Scientist: The target is a response regulator from the Terrabacteria group, possibly a single domain: MPVEVLICDDQEAFRSAAREVVAAVKGFEVVGLVETGEESVVAAGRLRPDLVLMDVNLPDIDGLEASRRITGADPKVVVLLLSTYDLEEFSSRIAGSGAIGFISKATFGPEVLCEVWARAAATD

The starting binder is a nanobody, numbered sequentially rather than by an antibody scheme: QVQLVETGGGLVQPGGSLRLSCTASGFTFSFFWMTWYRQAPGKQRELVAVIGPSGDRTNYTDSVRGRFTISRDNTKNMVYLQMNSLKPEDTAVYYCNVNLSSSWGQGTQVTVSS

Computed backbone of the complex, before any changes:
């Protein structure tokens, strides 16, 4: 079964680009596109995606809070945060968010999906 | 500024072993997943192994599972790749990376040939 991906970003250009990246990777598919943090929480509950690509900067609740709600309600949902922050500025902020990590939106691509899924499947 | 320095590559015969090291600086090392990638000439960079912040969680691409072991030492800000039973198809430049950042080191060349 493919990895089902929900994309949350308030900018149409990025949502369109992210959809194309996901479609290009075998074994992944987009199941939803949303524009706000509250929409992402509702959509995650309804769609139960395997992976959420979540922009940190959203017009309502930020992506850290949306991630906390989504993973708190369903710990199986993997959240990857997309950010313009550098590693040092953001590292302490992702604690408590439930997210598996973050990346710069500038580096988002097929390698990201493969690595995120490898992390989600990592074992002791 | 993120800096990643890979060492330990070399020329080795098939069946041989190498241990790669990566020294990391410019970020709080123990907070992040670390990853080894490799890139053969004319090919796309591919994931080799990942390791979680505490070192307890690992995963590998199928072609190296059982032969390679990733580990880390958070007191030294180092990540390692122990490479056993090396094959010609393992020939590549090996890179470590943090959190899929755009900061890449020079890599270290591994060449497996008879």
């Amino acid at each position: 079964m493919p990895v089902e991906v929900l994309i949350c970003d308030d900018q149409e250009a990025f949502r369109s680009a992210a959809r194309e990246v996901v479609a290009a990777v075998k074994g992944f598919e987009v199941v939803g596109l949303v524009e706000t943090g509250e929409e992402s929480v509702v959509a995650a509950g309804r769609l139960r995606p395997d992976l959420v690509l979540m922009d940190v900067n959203l017009p309502d609740i930020d992506g850290l809070e949306a991630s906390r709600r989504i993973t708190g309600a369903d710990p199986k949902v993997v959240v990857l945060l997309l950010s313009t922050y550098d590693l040092e500025e953001f590292s302490s902020r992702i604690a408590g968010s439930g997210a598996i990590g973050f990346i710069s939106k500038a580096t988002f691509g097929p390698e990201v999906l493969c690595e995120v899924w490898a992390r989600a499947a990592a074992t002791d | 500024q993120v800096q990643l320095v890979e060492t330990g590559g070399g020329l080795v015969q098939p069946g041989g072993s190498l241990r790669l090291s990566c020294t990391a600086s410019g970020f709080t090392f123990s907070f992040f997943w670390m990853t080894w990638y490799r890139q053969a000439p004319g090919k796309q960079r591919e994931l080799v192994a990942v390791i979680g912040p505490s070192g307890d969680r690992t995963n590998y691409t199928d072609s190296v599972r059982g032969r390679f072991t990733i580990s880390r030492d958070n007191t030294k800000n180092m990540v390692y790749l122990q490479m056993n039973s090396l094959k010609p198809e393992d020939t590549a430049v090996y890179y470590c990376n943090v959190n899929l950042s755009s900061s890449w080191g020079q890599g270290t060349q591994v060449t497996v040939s008879s």

How does it sit?

Colleague: Every structure and binding effect here comes from prediction, not laboratory measurement. CDR1 lies against the target helix carrying Leu87, Glu88 and Ser91. CDR3 packs there too, and against target Ile103, Val112 and Glu115. The binder's Thr35 and Tyr37 hydrogen-bond to that glutamate, while CDR2 follows the target's tail through Ala122 and Thr123. This design is our first template.

Scientist: Leu100, in CDR3, packs against target Ile103, Val112 and Glu115. Tell me what Leu100Phe does to predicted affinity.

Colleague: It lowers it sharply, leaving no reliable binding pose. The larger ring may be hard to accommodate in this particular template.

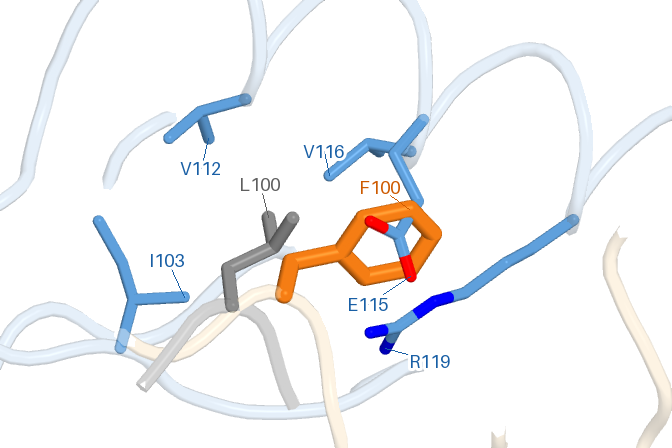
Leu100Phe overlaid on the template's pose, with the old side chain gray, the new one orange, and target residues including Ile103, Val112 and Glu115 blue. In every panel, a dashed line is a polar contact in that particular model; only those that persist from model to model count as bonds in the text.

Scientist: Take Gly26Asp, Thr28Ser and Phe32Leu in CDR1, plus Leu100Ile. Gly26 grazes target Glu88, Thr28 hydrogen-bonds to it, Phe32 packs against target Leu87 and Ser91, and Leu100 sits as before. Is this mutant likely to gain or lose affinity?

Colleague: Likely to lose a great deal, with no dependable pose. Three changes look conservative, but each reshapes a contacting side chain. None can be singled out.

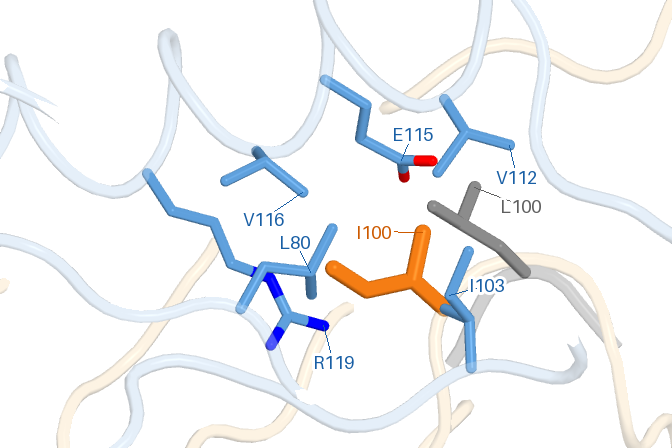
Leu100Ile near target Ile103, Val112 and Glu115.

Scientist: Phe31 rests on target Ser91. Asn59, in CDR2, hydrogen-bonds to the backbone of target Ala118 and packs against Ala122. Do Phe31Glu and Asn59Ile make a better or worse binder?

Colleague: A much worse one is predicted, and its placement is uncertain. Isoleucine's side chain cannot make that hydrogen bond, though the new glutamate could also be responsible.

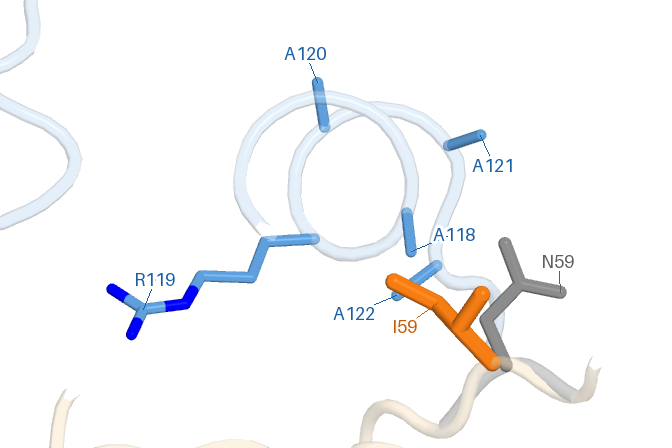
Asn59Ile overlaid on the template's pose near target Ala118 and Ala122.

Scientist: Phe32 lies against target Leu87 and Ser91, and CDR2's Val50 against target Ala118. Do Phe32Asn and Val50Tyr strengthen binding?

Colleague: No, predicted binding gets far weaker, without a convincing pose. Lost hydrophobic packing at 32 or crowding at 50 could explain it.

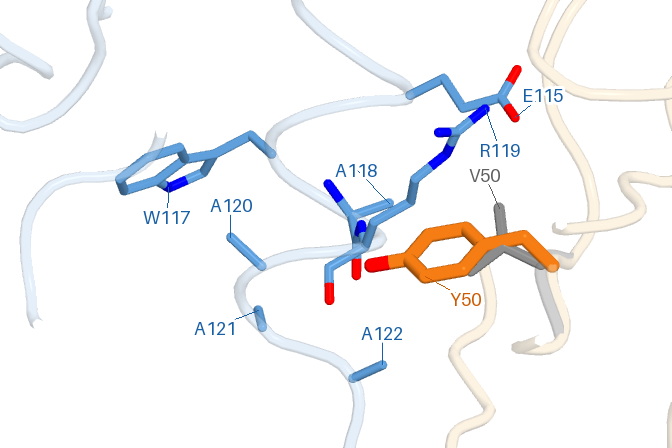
Val50Tyr overlaid on the template's pose near target Glu115, Ala118 and Arg119.

Scientist: How does binding shift, if at all, with Phe31Asn, Asp56Lys, Thr58Arg and Ser102Leu? Phe31 packs on target Ser91. In CDR2, Asp56 skims target Thr123 and Asp124, and Thr58 pairs backbones with Thr123. CDR3's Ser102 has no consistent contact.

Colleague: It shifts upward in the prediction, making this the template. Asn31 only brushes Ser91, positions 56 and 58 keep their contacts, and Leu102 packs against target Thr107. Added positive charge may suit the acidic tail, but no change is isolated.

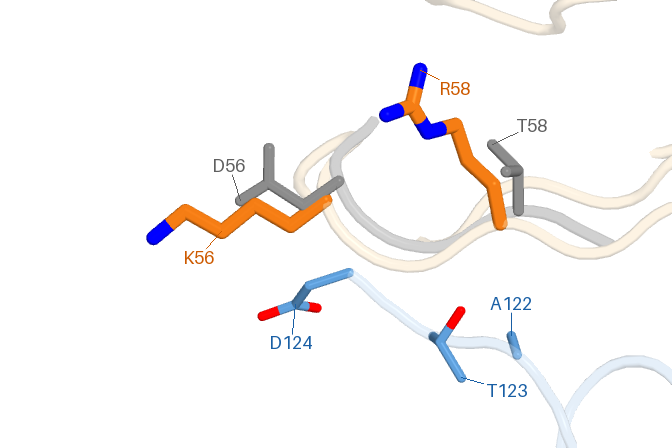
Thr58Arg and Asp56Lys beside target Ala122, Thr123 and Asp124.

Scientist: Leu100 now packs against target Glu111 and Val112. What does Leu100Phe do to affinity here?

Colleague: It leaves predicted affinity about unchanged, so the template stays. The ring reaches target Leu80, Ile103, Val112, Glu115, Val116 and Arg119, while the binder's Val50 loses target Ala118. Broader contact brings no gain, and tolerance for the ring apparently depends on the rest of the binder.

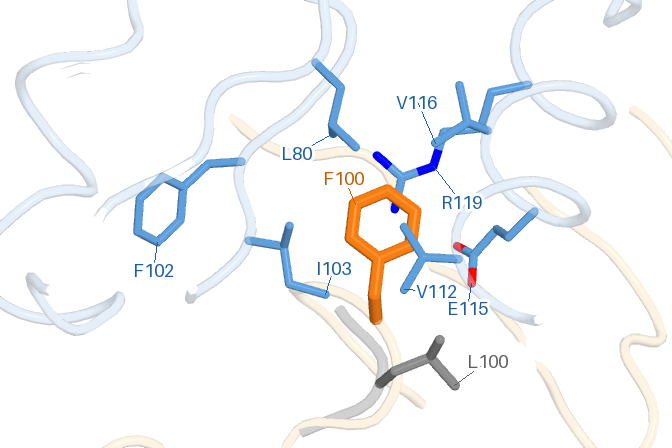
Leu100Phe among target Leu80, Ile103, Val112, Glu115, Val116 and Arg119.

Scientist: Arg57, in CDR2, hydrogen-bonds to the backbone of target Ala120 and Ala122 and packs against the latter. Phe32 still covers target Leu87 and Ser91. Is a gain or loss likely with Phe32Ser and Arg57Tyr?

Colleague: A large loss is likely. The binder adopts another pose, where Ser32 has no lasting contact and Tyr57 hydrogen-bonds to target Glu20 and packs against Ala24. Altering both ends of the interface may dislodge it.

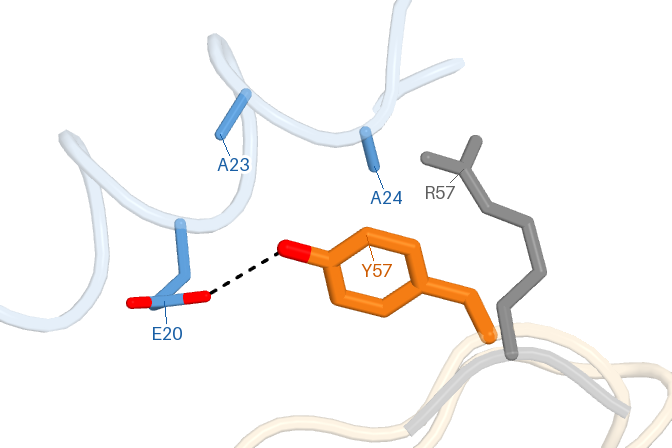
Arg57Tyr near target Glu20, Ala23 and Ala24, with the template overlaid on the mutant.

Scientist: With Gly26 grazing target Glu88 and Arg57 holding the tail's backbone, do Gly26His and Arg57Asn give a better or worse binder?

Colleague: A far worse one, by prediction, with no trustworthy pose. Asparagine may be too short to replace arginine's bonds, although losing glycine's flexibility could also matter.

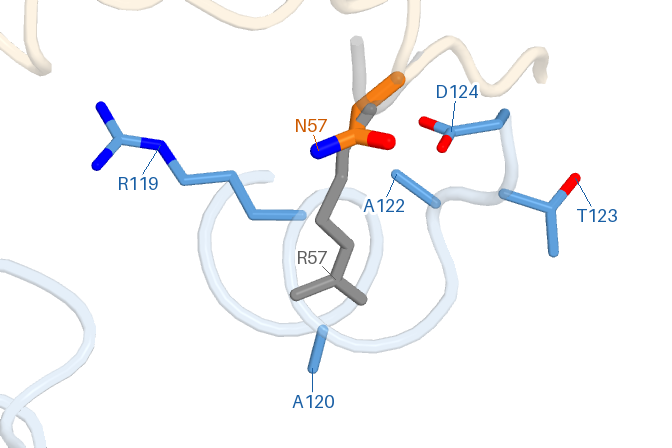
Arg57Asn near target Ala120, Ala122 and Thr123.

Scientist: Asn31 brushes target Ser91, Lys56 skims the tail, Arg58 pairs with target Thr123, and Leu102 packs against target Thr107. Do Asn31Phe, Lys56Gly, Arg58Thr and Leu102Ser strengthen binding?

Colleague: No, modelled binding gets weaker. Phe31 packs against target Ser91, Ser92 and Ala95, the tail contacts persist, and Ser102 only grazes Thr107. The binder's Tyr37 and Leu100 gain packing on target Glu115, while Leu100 loses Glu111. Three changes restore starting residues, so this probably undoes some of the earlier benefit.

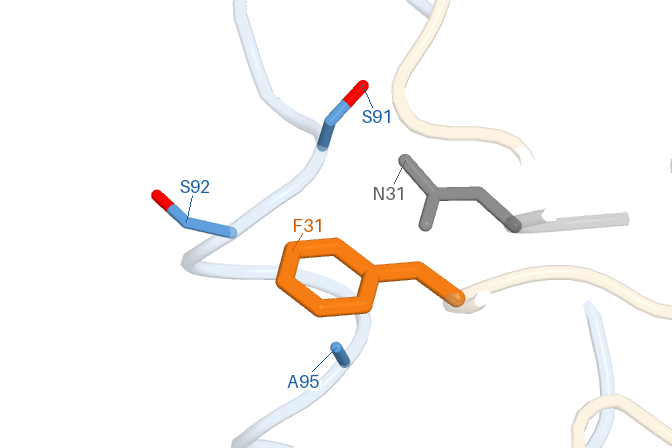
Asn31Phe beside target Ser91, Ser92 and Ala95.

Scientist: Arg58 bonds to target Thr123 backbone to backbone. How does binding shift with Arg58Gln alone?

Colleague: It shifts downward in the prediction. Gln58 keeps that bond, so the contacts don't explain it. Arginine's charge may help near the target's acidic end.

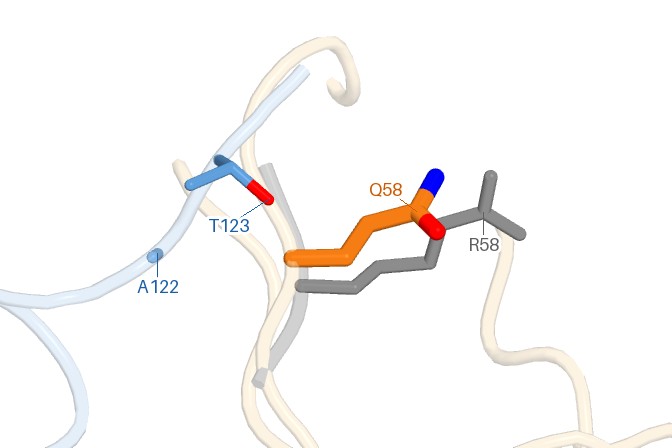
Arg58Gln beside target Ala122 and Thr123.

Scientist: Phe32 packs against target Leu87 and Ser91. Tell me what Phe32Ala does to affinity.

Colleague: It lowers predicted affinity steeply, and no credible pose remains. This isolates position 32: a methyl group presumably cannot replace the ring's hydrophobic surface. That fits the losses in mutants carrying leucine, asparagine or serine there.

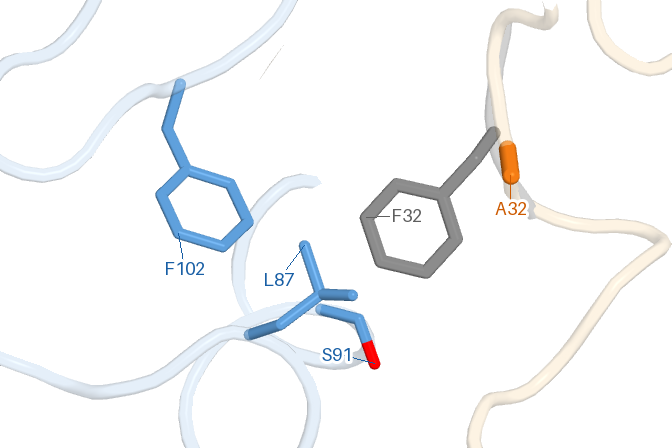
Phe32Ala overlaid on the template's pose near target Leu87, Ser91 and Phe102.

Scientist: Arg57 bonds to the backbone of target Ala120 and Ala122. Is Arg57Pro likely to gain or lose affinity?

Colleague: Likely to lose heavily, with its placement unresolved. Proline cannot donate hydrogen bonds and may also distort CDR2, so the loss could reflect either.

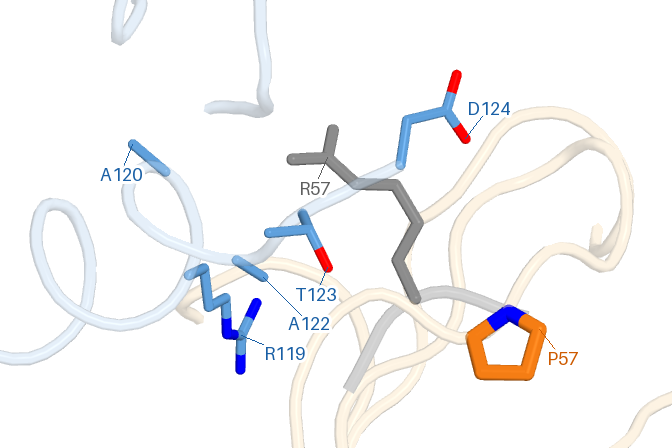
Arg57Pro overlaid on the template's pose near target Ala120 and Ala122.

Scientist: Starting from those same helix and tail contacts, do Phe32Asn and Arg57Glu make a better or worse binder?

Colleague: A much worse one is expected, with no reliable pose. The ring is gone, and glutamate would probably suit neither backbone carbonyls nor the acidic tail. Their shares can't be separated.

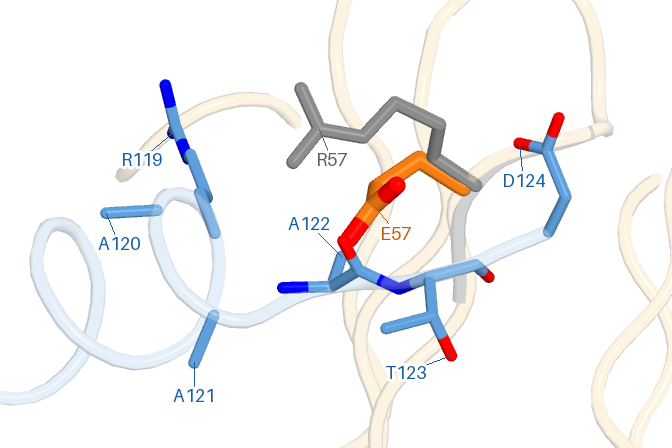
Arg57Glu overlaid on the template's pose near target Ala120, Ala122 and Asp124.

Scientist: Lys56 lightly touches target Thr123 and Asp124. Does Lys56Thr strengthen binding?

Colleague: Yes, it strengthens predicted binding and becomes the template. Thr56 touches the tail just as lightly. Elsewhere, the binder's Thr28 gains packing on target Ser91 and Asn31 on target Ile94, while Val50 loses target Ala118. The effect may be indirect, and positive charge at 56 seems unnecessary.

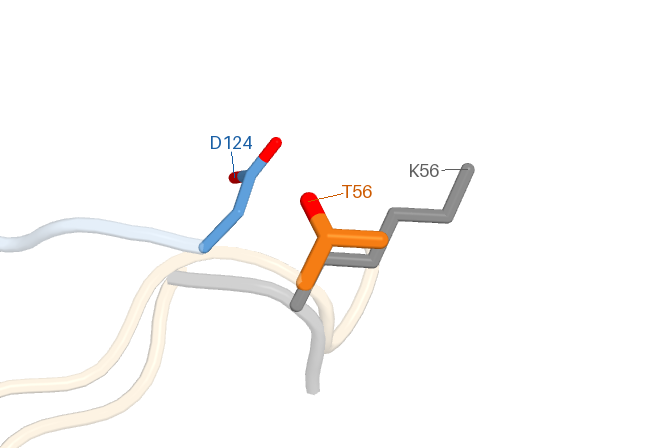
Lys56Thr near target Asp124.

Scientist: Now Asn31 bonds to target Ser91's backbone and packs on Ile94, and Phe32 covers target Leu87, Ser91 and Ile94. CDR1's Trp33 bonds to target Ile100's backbone and packs against Ile100, Arg119 and Ala122. Arg58 pairs with target Thr123. How does binding shift with Asn31Glu, Phe32Ala, Trp33Tyr and Arg58Thr?

Colleague: It shifts far downward in the prediction, with no dependable pose. Phe32Ala alone does as much in the previous template, so this says little about the others.

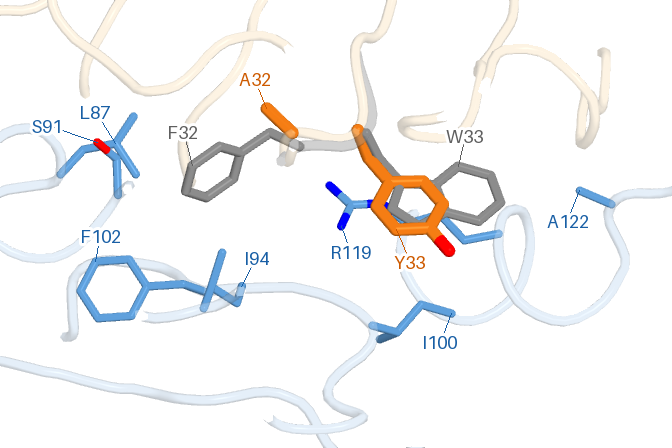
Trp33Tyr and Phe32Ala overlaid on the template's pose near target Leu87, Ile94, Ile100 and Arg119.

Scientist: In CDR3, Ser101 grazes target Thr107 and Leu102 packs against it. What do Ser101Gly and Leu102Ser do to affinity?

Colleague: They raise predicted affinity, giving a new template. Gly101 has no steady contact, while Ser102 both packs against and hydrogen-bonds to Thr107. The binder's Val2 loses packing on target Leu87, and Asn99 on target Phe102. Earlier designs have Ser102 without that bond, so glycine may let the loop position it, though neither change is isolated.

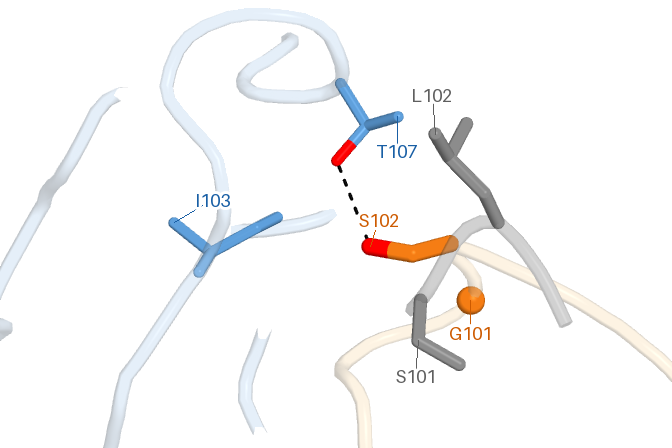
Leu102Ser and Ser101Gly near target Ile103 and Thr107.

Scientist: Gly26 skims target Glu88, Asn31 bonds to target Ser91, Arg57 holds target Ala120 and Ala122, and Leu100 packs against target Ile103, Val112, Glu115 and Arg119. Is a gain or loss likely with Gly26Arg, Asn31Asp, Arg57Gln and Leu100Phe?

Colleague: A large loss is likely, with no convincing pose. Weakened hydrogen bonding at 31 or 57 is plausible, but any of the four could contribute.

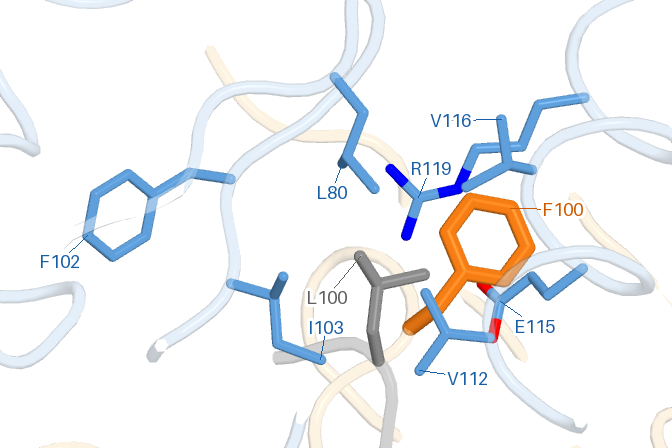
Leu100Phe overlaid on the template's pose near target Ile103, Val112, Glu115 and Arg119.

Scientist: Which design is best overall?

Colleague: The current template, carrying Phe31Asn, Asp56Thr, Thr58Arg and Ser101Gly relative to the start. It is predicted to bind far better, with a confidently modelled interface: QVQLVETGGGLVQPGGSLRLSCTASGFTFSNFWMTWYRQAPGKQRELVAVIGPSGTRRNYTDSVRGRFTISRDNTKNMVYLQMNSLKPEDTAVYYCNVNLGSSWGQGTQVTVSS

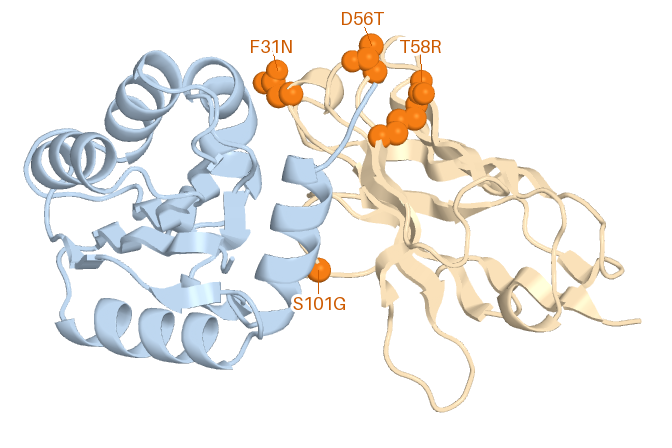
The whole final complex, with the target pale blue, the binder pale orange, and side chains differing from the start as orange spheres.

Scientist: What does this target want from a binder?

Colleague: The predictions favor a large hydrophobic ring at binder position 32, against target Leu87, Ser91 and Ile94. At the tail, they favor Arg57's long hydrogen-bond donor reaching the target's backbone, with arginine at 58 and threonine rather than lysine at 56. Leucine suits position 100, against target Ile103 and Val112, where phenylalanine is at best neutral.

The best model also uses small polar residues: Thr28 and Asn31 at target Ser91, Asn59 at target Ala118, and Ser102, following Gly101, at target Thr107. The binder's Trp33 packs against target Arg119, and Thr35 and Tyr37 bond to target Glu115, though none of these is tested alone.

The predictions argue against shrinking Phe32, replacing Arg57, or assuming that more contacts mean tighter binding.